Q: This site on a RelE/ParE family toxin from Cytophagales is mostly helical and mixes aromatic and aliphatic side chains with charges of both signs. How does an antibody Fv cover the greasy parts without stranding the charges?

The target sequence: MALQIIWTDEAKEEFRQTVAYLLDAFGDEVTEKHTDKLYHTLETLSQMPFIGKRHAEVPAIRQQVVRPYTVVCYTVVEEFLVVVNLKDSRKGGR

The starting Fv: VH: QVQLQESGPGLVKPSETLSVTCTVSGGSITGRLYAWGWIRQPPGKGLEWIGSIHPILGTNYNPSLKSRVTISVDTSKNQFSLKLSSVTAADTAVYYCARARMFFESGEDGGYYREFDHWGQGTLVTVSS VL: DIQMTQSPSTLSASVGDSVTITCRASQSISNYLAWYQQKPGKAPKLLIYKASKLQSGVPSRFSGSGSGTEFTLTISSLQPDDFATYYCQQGSMSSVTFGQGTKLEIK

In silico complex, binder last:
């Protein structure tokens, strides 16, 4: 029943930028913990995709906060959970 | 301590598909700061990177082999595998699996880099009729 | 396509000598260069990462320097265990390439 997770090129680039920032700012341990939390959150969403809150401007997009640094923006297309963006949670969802 | 172990067929006939599997122990292949790669070495020759896979960033293949290469992951077995199609004698080599520590550059022009910090012992695959 | 060229291809030296192996990239790779040691019948072993940083467990007689396109591995006060083949490697997003290798032989 779990959806297959796929990432847009934009989301992959945002993952790279997030990891680079976290490594520079906080080091390996914090970064590994955050990326593990992100992975766990995506697994949960793949099983229960409609628990994320609807995006205010694009209702087909849903959002899930991964504290303290990341908001996952995603949508469901057929059997796929599509990660469309990762945003900095401190920038108000941009 | 992370350990990697290759398992392969030993002998493959020309034109068939070479398949090698790497079993990872002492750590998970779903770690997001690492990529998992295949490198080969023909007898008496240098090292040639075949490709690598990252759980989020996806696969990346040596352009010279790209049309014949597939790398895949089986997370339930903590394994990743190489398939190389349409083999010839030139594909005879020791096949290594390895873990790449990744370095991520900041900024919009940044990228990432891979440097291999753990290697399997290697498995010889001979292509012969 | 980033080509990595090592020199020399073969190097003869005695225990106690200091040697330098060079690696040139066909385009800039900043400082993202690794050096590996390989002994016959064994897998490569990472010695130096990010051009100059010593991997854990590697003796301090190994050192790396360089950035951009020109890189060196220096082994001071050679020990018997150091006679092996050495490879440089770049691992940029587009591809990973190794140098052709430098065989360090006992004189």
């Amino acid at each position: 029943m779990a959806l297959q997770i796929i990432w847009t090129d934009e989301a992959k680039e945002e993952f790279r930028q997030t990891v680079a920032y976290l490594l520079d700012a906080f080091g390996d341990e914090v970064t590994e913990k955050h990326t593990d939390k992100l992975y766990h959150t995506l697994e949960t969403l793949s099983q229960m995709p409609f628990i994320g809150k609807r995006h205010a401007e694009v209702p087909a997009i849903r959002q899930q906060v991964v504290r303290p640094y990341t908001v996952v923006c995603y949508t469901v297309v057929e059997e796929f959970l599509v990660v469309v963006n990762l945003k900095d949670s401190r920038k108000g969802g941009r | 301590q992370v350990q990697l172990q290759e398992s392969g067929p030993g002998l493959v006939k020309p034109s068939e598909t070479l398949s090698v599997t790497c079993t990872v122990s002492g750590g998970s292949i779903t770690g997001r700061l690492y990529a998992w790669g295949w490198i080969r070495q023909p007898p008496g020759k240098g090292l040639e990177w075949i490709g690598s896979i990252h759980p989020i960033l996806g696969t990346n293949y040596n352009p010279s082999l790209k049309s014949r290469v597939t790398i895949s992951v089986d997370t339930s077995k903590n394994q990743f595998s190489l398939k190389l199609s349409s083999v010839t004698a030139a594909d005879t080599a020791v096949y290594y699996c390895a873990r790449a520590r990744m370095f991520f550059e900041s900024g919009e022009d940044g990228g990432y880099y891979r440097e291999f910090d753990h290697w399997g012992q290697g498995t010889l695959v001979t292509v012969s009729s | 396509d980033i080509q990595m060229t090592q020199s020399p291809s073969t190097l003869s030296a005695s225990v106690g000598d200091s040697v330098t192996i060079t690696c040139r990239a066909s385009q800039s790779i900043s400082n993202y260069l690794a050096w590996y040691q390989q002994k016959p019948g064994k897998a490569p072993k990472l010695l130096i990462y990010k051009a100059s940083k010593l991997q854990s467990g590697v003796p301090s007689r190994f050192s790396g320097s360089g950035s951009g396109t020109e890189f060196t591995l220096t082994i001071s006060s050679l020990q018997p265990d150091d006679f092996a083949t050495y490879y440089c490697q770049q691992g940029s997003m587009s591809s990973v390439t190794f140098g052709q290798g430098t065989k360090l032989e006992i004189k």

A: It begins by using the VH loops. VH Arg32 lies across target Phe15, Thr35 and Tyr39 and pairs with Asp36. VH His54, Ile56 and Leu57 gather around target Phe15, while VH Phe104 covers target Arg16, Val19 and Ala20. The backbone of VH Glu105, Gly107 and Gly110 hydrogen-bonds to target Arg16. Numbering is sequential along each chain. All structures and outcomes here are computed, not measured.

Q: Does a mutant with VH Arg32Glu, Leu33Glu and Gly107Phe hold the target more tightly?

A: Seemingly not; its predicted grip is far looser, and no reliable pose emerges. The new carboxylates replace residues that touched target Asp36 and Glu32, so repulsion is plausible. Phenylalanine could also disturb the backbone bond from VH Gly107 to target Arg16.

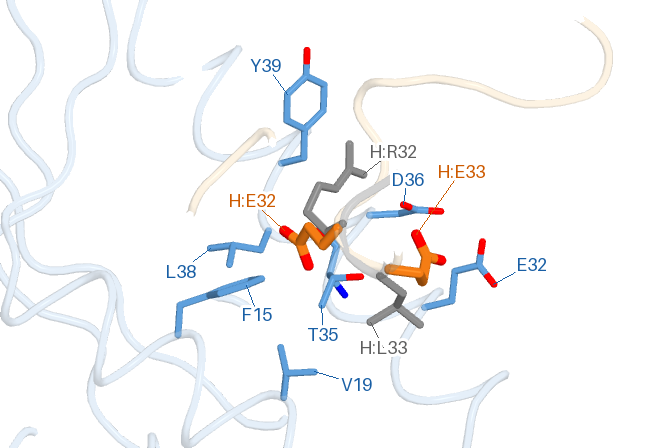
VH Arg32Glu and Leu33Glu, laid onto the earlier pose near target Phe15, Glu32 and Asp36, with old side chains gray, new ones orange and target residues blue. The close-ups each come from a single predicted structure, whose polar contacts are dashed; the text follows the consensus of the predictions, so the two can differ.

Q: What do VH Leu57Glu, Glu105Ser and Tyr112Arg do to binding?

A: They are predicted to impair it severely, leaving the pose uncertain. VH Leu57 rested against target Lys12 and Phe15, and a charge may suit that ring poorly. VH Glu105 bonded to target Arg16 and VH Tyr112 grazed it, so the new arginine could meet a like charge.

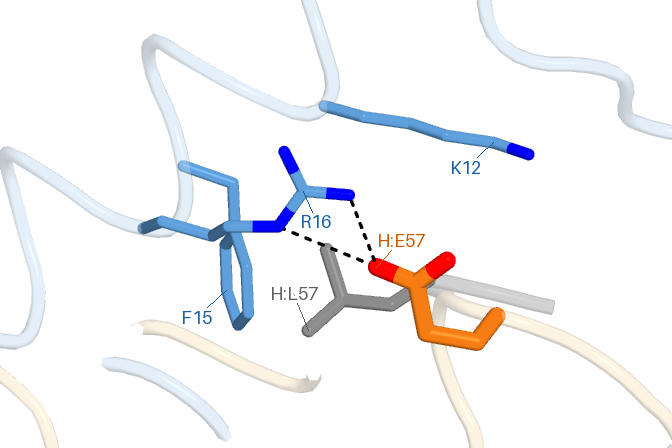
VH Leu57Glu beside target Lys12, Phe15 and Arg16.

Q: How would you describe the impact of VH Thr30Ile, Leu57Ile and Gly107Asp?

A: Strongly negative, most likely, with no dependable model of the complex. The original residues touched target Tyr39, Lys12 with Phe15, and Arg16, respectively. Glycine allows backbone angles that aspartate disfavors, but the blame cannot be assigned to one edit.

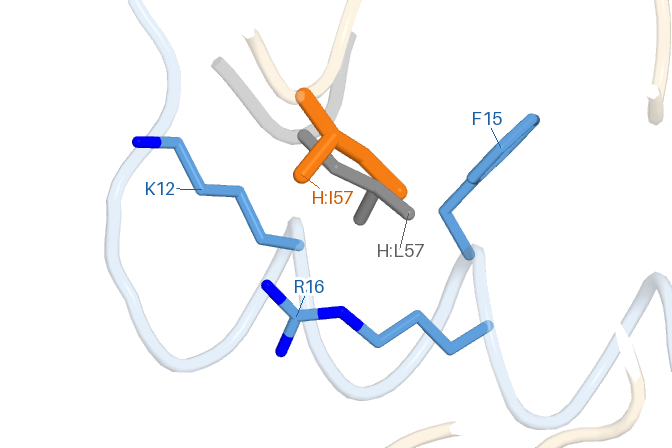
VH Leu57Ile near target Lys12, Phe15 and Arg16.

Q: Is VH Ile56Phe an upgrade over the current lead?

A: No, it is a large predicted downgrade. The isoleucine sat against target Trp7 and Phe15, whereas the mutant finds no convincing placement. This edit comes alone, which suggests that a rigid ring is too bulky there.

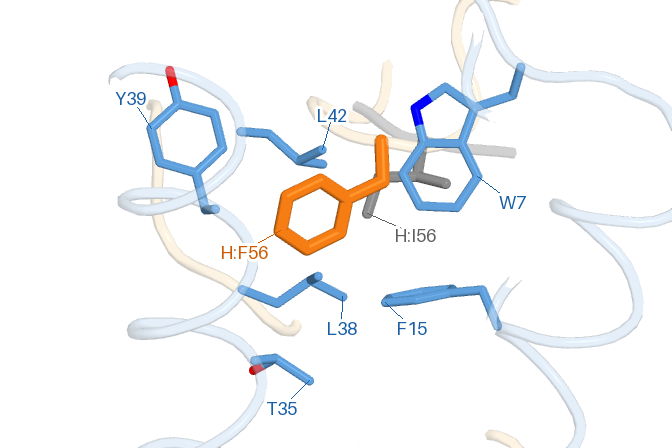
VH Ile56Phe with target Trp7, Phe15, Leu38 and Tyr39.

Q: Do VH His54Val, Glu108Asn and Gly111Gln weaken or strengthen the association?

A: They weaken it greatly in the prediction, and the pose becomes unreliable. VH His54 leaned on target Phe15, while the other two only skimmed the area around target Arg16. Lost ring contact or an altered loop shape could be responsible. The starting design remains the current lead.

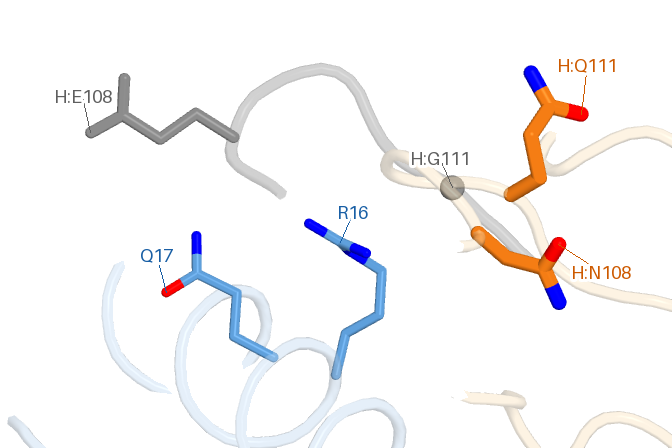
VH Glu108Asn and Gly111Gln, laid onto the earlier pose near target Arg16 and Gln17.

Q: If the current lead acquires VH Gly31Arg, Ile56Val and Glu108Pro, which way does binding move?

A: Upward, most likely, and this mutant becomes the current lead. VH position 31 had no stable contact and now forms a salt bridge with target Glu32. The smaller valine still reaches target Trp7 and Phe15. Proline, like the glutamate before it, just brushes target Glu13, Arg16 and Gln17. The bridge is the visible gain, though the edits share the credit.

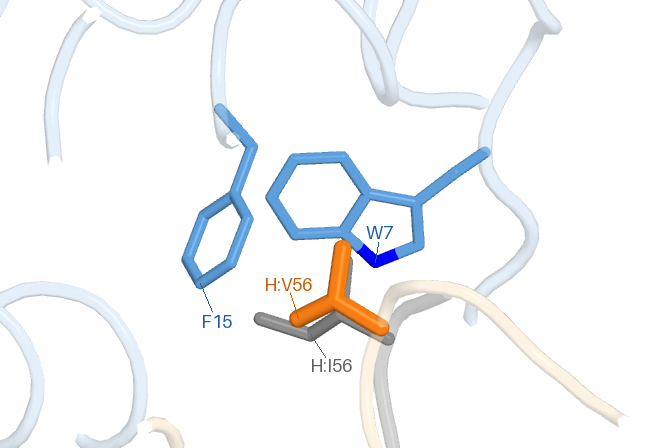
VH Ile56Val against target Trp7 and Phe15.

Q: Does adding VH Tyr34His, Phe104Leu and Tyr112Leu tighten the grip?

A: Seemingly not; the modelled grip loosens sharply, with no trustworthy pose. VH Phe104 spanned target Arg16, Val19, Ala20 and Leu23, a stretch that leucine may cover less well. The tyrosines touched target Glu32 and Arg16 only lightly, but might support the loops.

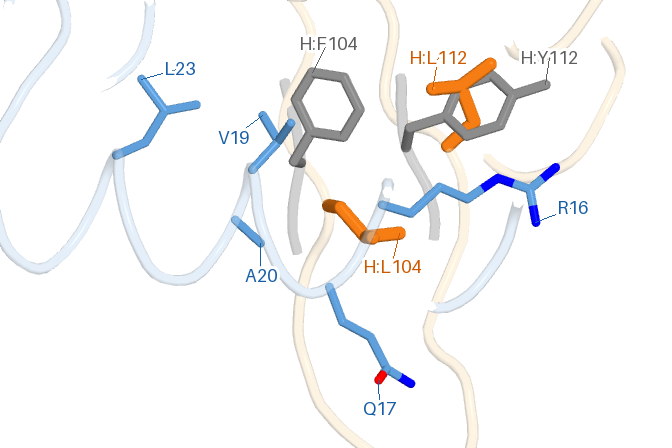
VH Phe104Leu and Tyr112Leu near target Arg16, Val19, Ala20 and Leu23.

Q: Explain what VH Pro55Leu, Leu57Phe and Asp109Gly do to binding.

A: They enhance predicted binding, and all are carried into the current lead. VH Leu57 had been resting only on target Lys12, and phenylalanine extends to Phe15 and Arg16 as well. A flat ring can suit both an aromatic neighbor and the long stems of basic residues. VH Leu55 newly grazes target Trp7, and VH Gly109 comes close to target Glu13 and Arg16. Any of these could contribute.

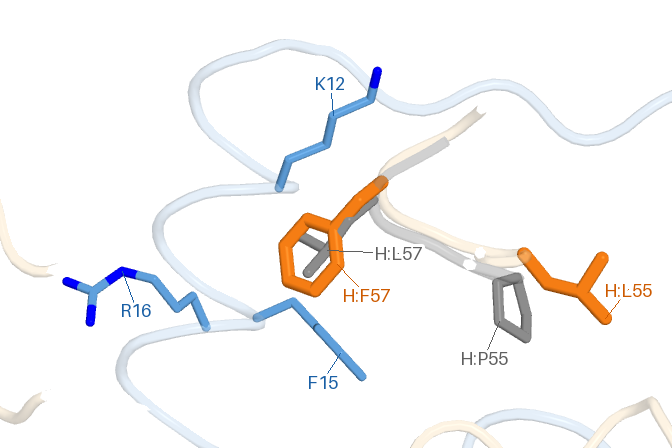
VH Leu57Phe and Pro55Leu with target Lys12, Phe15 and Arg16.

Q: What is the impact of VH Ala35Ser?

A: Negligible, most likely. Neither side chain keeps any contact with the target, so the added hydroxyl has no partner there. The current lead stays.

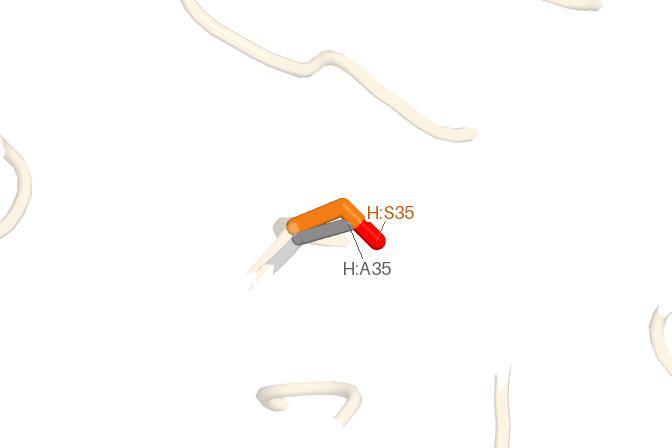
VH Ala35Ser, with no target residue near enough to draw.

Q: Is VH Phe57Tyr an upgrade?

A: No, it is a predicted downgrade. Tyrosine stays against target Lys12 and Phe15, but trades packing with Arg16 for hydrogen bonds to the backbone of Lys12 and Arg16. VH Phe104 also gains target Phe15 and loses Leu23. The new bonds may not repay the cost of stripping water from a hydroxyl.

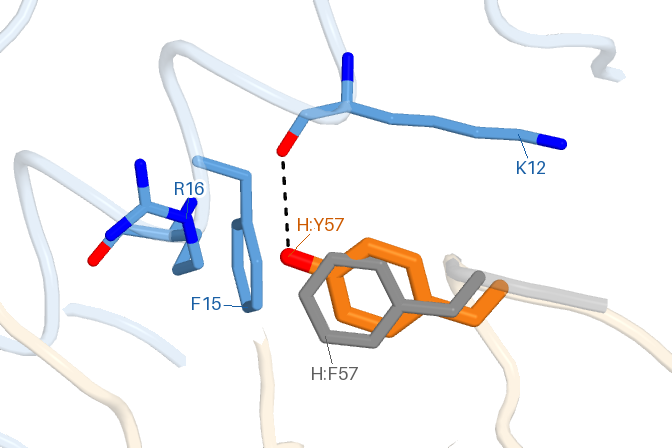
VH Phe57Tyr beside target Lys12, Phe15 and Arg16.

Q: Does VH Arg32Leu weaken or strengthen the association?

A: It strengthens it in the model, and joins the current lead. By this stage the arginine lies against target Phe15, Thr35 and Tyr39 without its original salt bridge. Leucine keeps Phe15 and Tyr39 and reaches Leu38 in place of Thr35, so a nonpolar side chain seems better matched to this hollow. Its neighbors gain too: VH Arg31 pairs with target Asp36, VH Leu33 meets target Val19, and VH Tyr34 hydrogen-bonds to target Glu32.

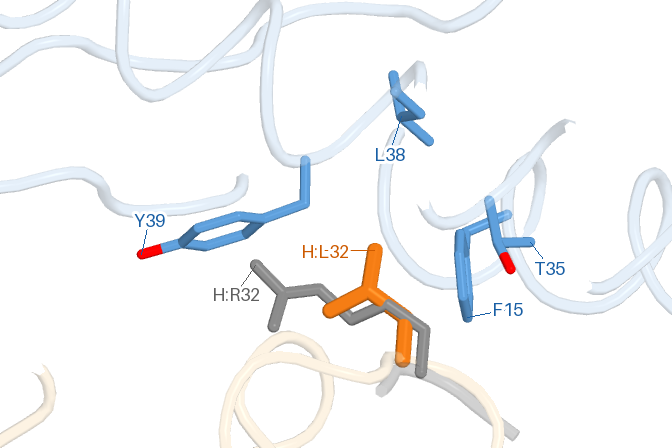
VH Arg32Leu among target Phe15, Thr35, Leu38 and Tyr39.

Q: Where would binding go with VH Arg31Ser, Phe57Tyr and Ser106Ala?

A: Probably nowhere; it stays flat, and the current lead is kept. Serine gives up the salt bridges to target Glu32 and Asp36, and the VH Leu33 contact with target Val19 and the VH Tyr34 bond go too. Tyrosine makes its backbone bonds again, and alanine skims target Arg16 and Ala20 as serine did. The contacts do not explain the even result, but tyrosine's earlier cost appears to depend on context.

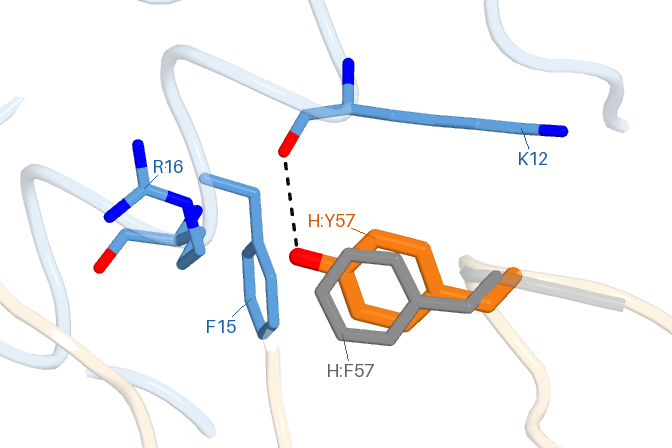
VH Phe57Tyr with target Lys12, Phe15 and Arg16.

Q: Does a mutant with VH Arg31Lys, Val56Met and Phe104Ile hold on more tightly?

A: Seemingly not; its computed grip is much weaker. Yet lysine keeps the bridges to target Glu32 and Asp36, methionine keeps Trp7, Lys12 and Phe15, and isoleucine keeps Val19 and Ala20 while adding Arg16. The losses lie elsewhere: VH His54 leaves target Phe15, VH Leu33 leaves target Val19, and VH Tyr34 loses its bond. Changed side-chain shapes may unsettle the overall fit.

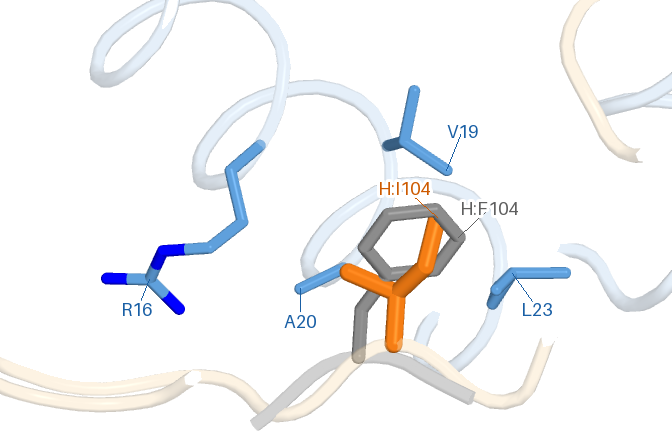
VH Phe104Ile near target Arg16, Val19, Ala20 and Leu23.

Q: What do VH Arg31Ser, His54Glu and Ser106Gly do to binding?

A: They impair it, by prediction. VH position 31 loses its salt bridges, and VH position 54 loses target Phe15, a poor partner for a carboxylate. Glycine preserves the light touch on target Arg16 and Ala20. VH Phe57 also slips off target Arg16 and the VH Tyr34 bond disappears, despite some new packing by VH Leu33 and Phe104.

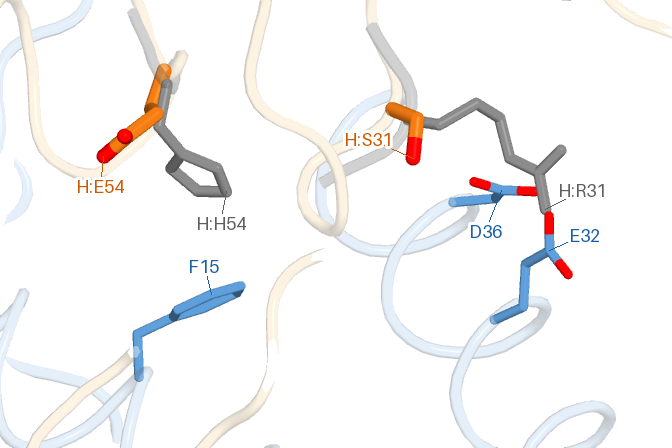
VH Arg31Ser and His54Glu with target Phe15, Glu32 and Asp36.

Q: How would you describe the impact of VH Arg31Ser alone?

A: Negligible, most likely, so arginine stays. Serine merely grazes target Glu32 and Asp36. VH Leu33 loses target Val19 and Thr31 and VH Tyr34 loses its bond, while VH Leu32 gains target Thr35. The salt bridges seem to add little, perhaps because water competes for those charges. This also points toward His54Glu or Ser106Gly as the cause of the previous mutant's decline.

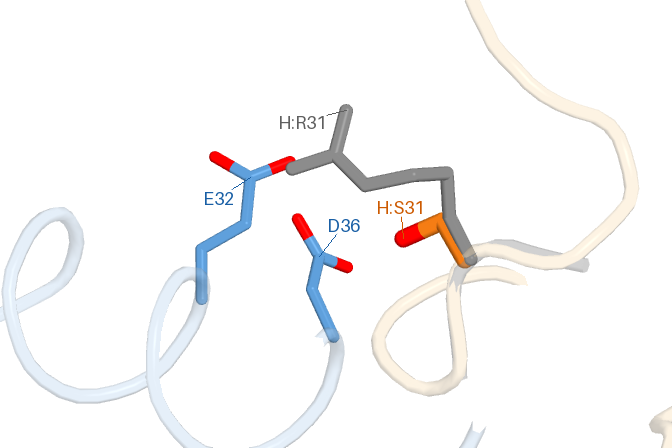
VH Arg31Ser near target Glu32 and Asp36.

Q: Is the combination of VH Leu32Phe, Leu55Ile and Phe104Asp an upgrade?

A: No, it is a steep predicted downgrade. Phenylalanine at VH 32 reaches further, adding target Trp7, Thr35 and Leu42. However, VH Ile55 loses the leucine's contact with target Tyr39, and VH Asp104 scarcely meets target Ala20 and Leu23, a nonpolar patch unsuited to a charge. VH Phe103 moves onto target Phe15 and Val19, VH His54 and Val56 leave Phe15, and VH Glu105 loses its bond to target Arg16. Wider contact at one position does not rescue the rearranged interface.

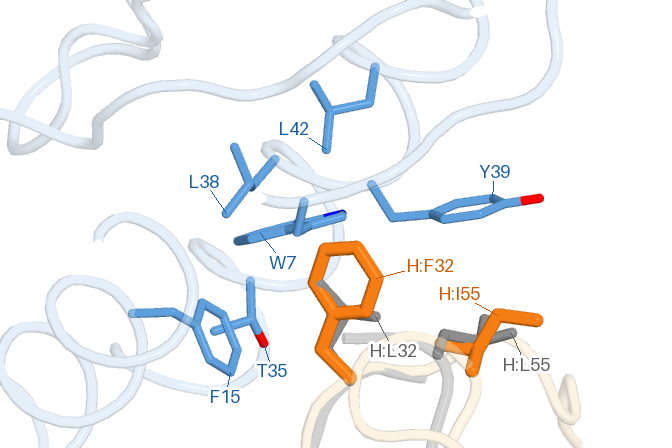
VH Leu32Phe and Leu55Ile near target Trp7, Phe15, Leu38 and Tyr39.

Q: Does VH Gly110Thr weaken or strengthen the association?

A: Neither, according to the prediction, and it is not carried forward. Threonine keeps the backbone bond to target Arg16 and adds a side-chain bond to it, while VH Tyr34 loses its bond to target Glu32. The gain and loss may cancel.

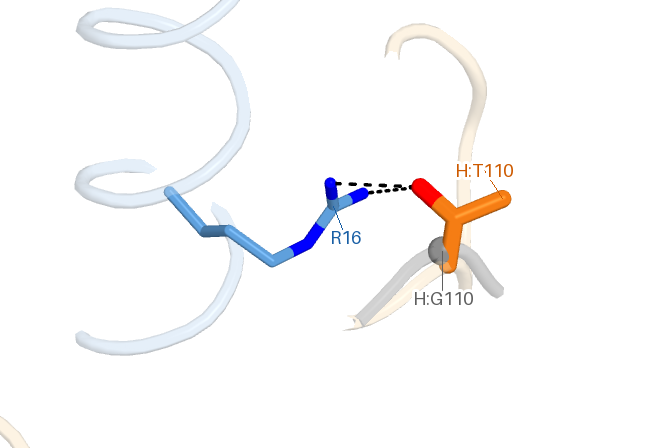
VH Gly110Thr beside target Arg16.

Q: Which design comes out best overall?

A: The one carrying VH Gly31Arg, Arg32Leu, Pro55Leu, Ile56Val, Leu57Phe, Glu108Pro and Asp109Gly, with VL unchanged. It is predicted to bind far better than the start, and its interface is modelled with confidence.

Its sequence: VH: QVQLQESGPGLVKPSETLSVTCTVSGGSITRLLYAWGWIRQPPGKGLEWIGSIHLVFGTNYNPSLKSRVTISVDTSKNQFSLKLSSVTAADTAVYYCARARMFFESGPGGGYYREFDHWGQGTLVTVSS VL: DIQMTQSPSTLSASVGDSVTITCRASQSISNYLAWYQQKPGKAPKLLIYKASKLQSGVPSRFSGSGSGTEFTLTISSLQPDDFATYYCQQGSMSSVTFGQGTKLEIK

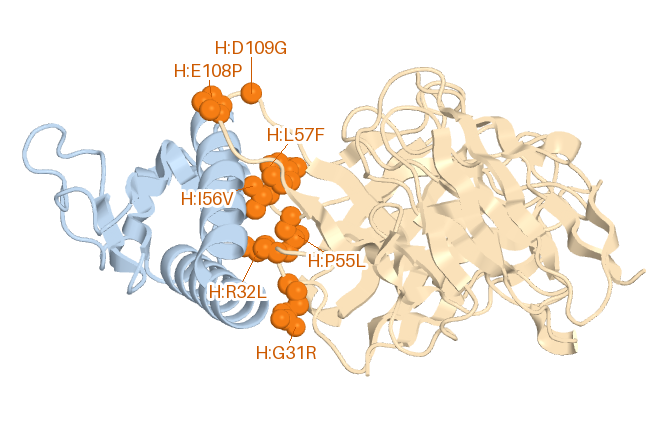
The whole final complex, with the target pale blue, the binder pale orange and side chains that differ from the start as orange spheres.

Q: What does this target want from a binder?

A: The predictions favor close, largely nonpolar packing around target Phe15. That means leucine at VH 32, reaching target Leu38 and Tyr39, a compact aliphatic residue at VH 56 beside target Trp7, and phenylalanine at VH 57 along target Lys12 and Arg16. They also favor keeping VH His54 on target Phe15 and VH Phe104 over target Val19 and Ala20, although these were only changed alongside other edits.

Target Arg16 is held by the backbone of VH Glu105, Gly107 and Gly110, so that loop's shape is worth preserving. VH Arg31 complements target Glu32 and Asp36, but serine does about as well.

The predictions disfavor phenylalanine at VH 56 and give no reason to prefer tyrosine at VH 57. Every mutant placing an acid at VH 32, 33, 54, 57, 104 or 107 fares worse, always in combination with other edits. Here, extra hydrogen bonds and salt bridges seem to matter less than a side chain that fits its nonpolar surroundings.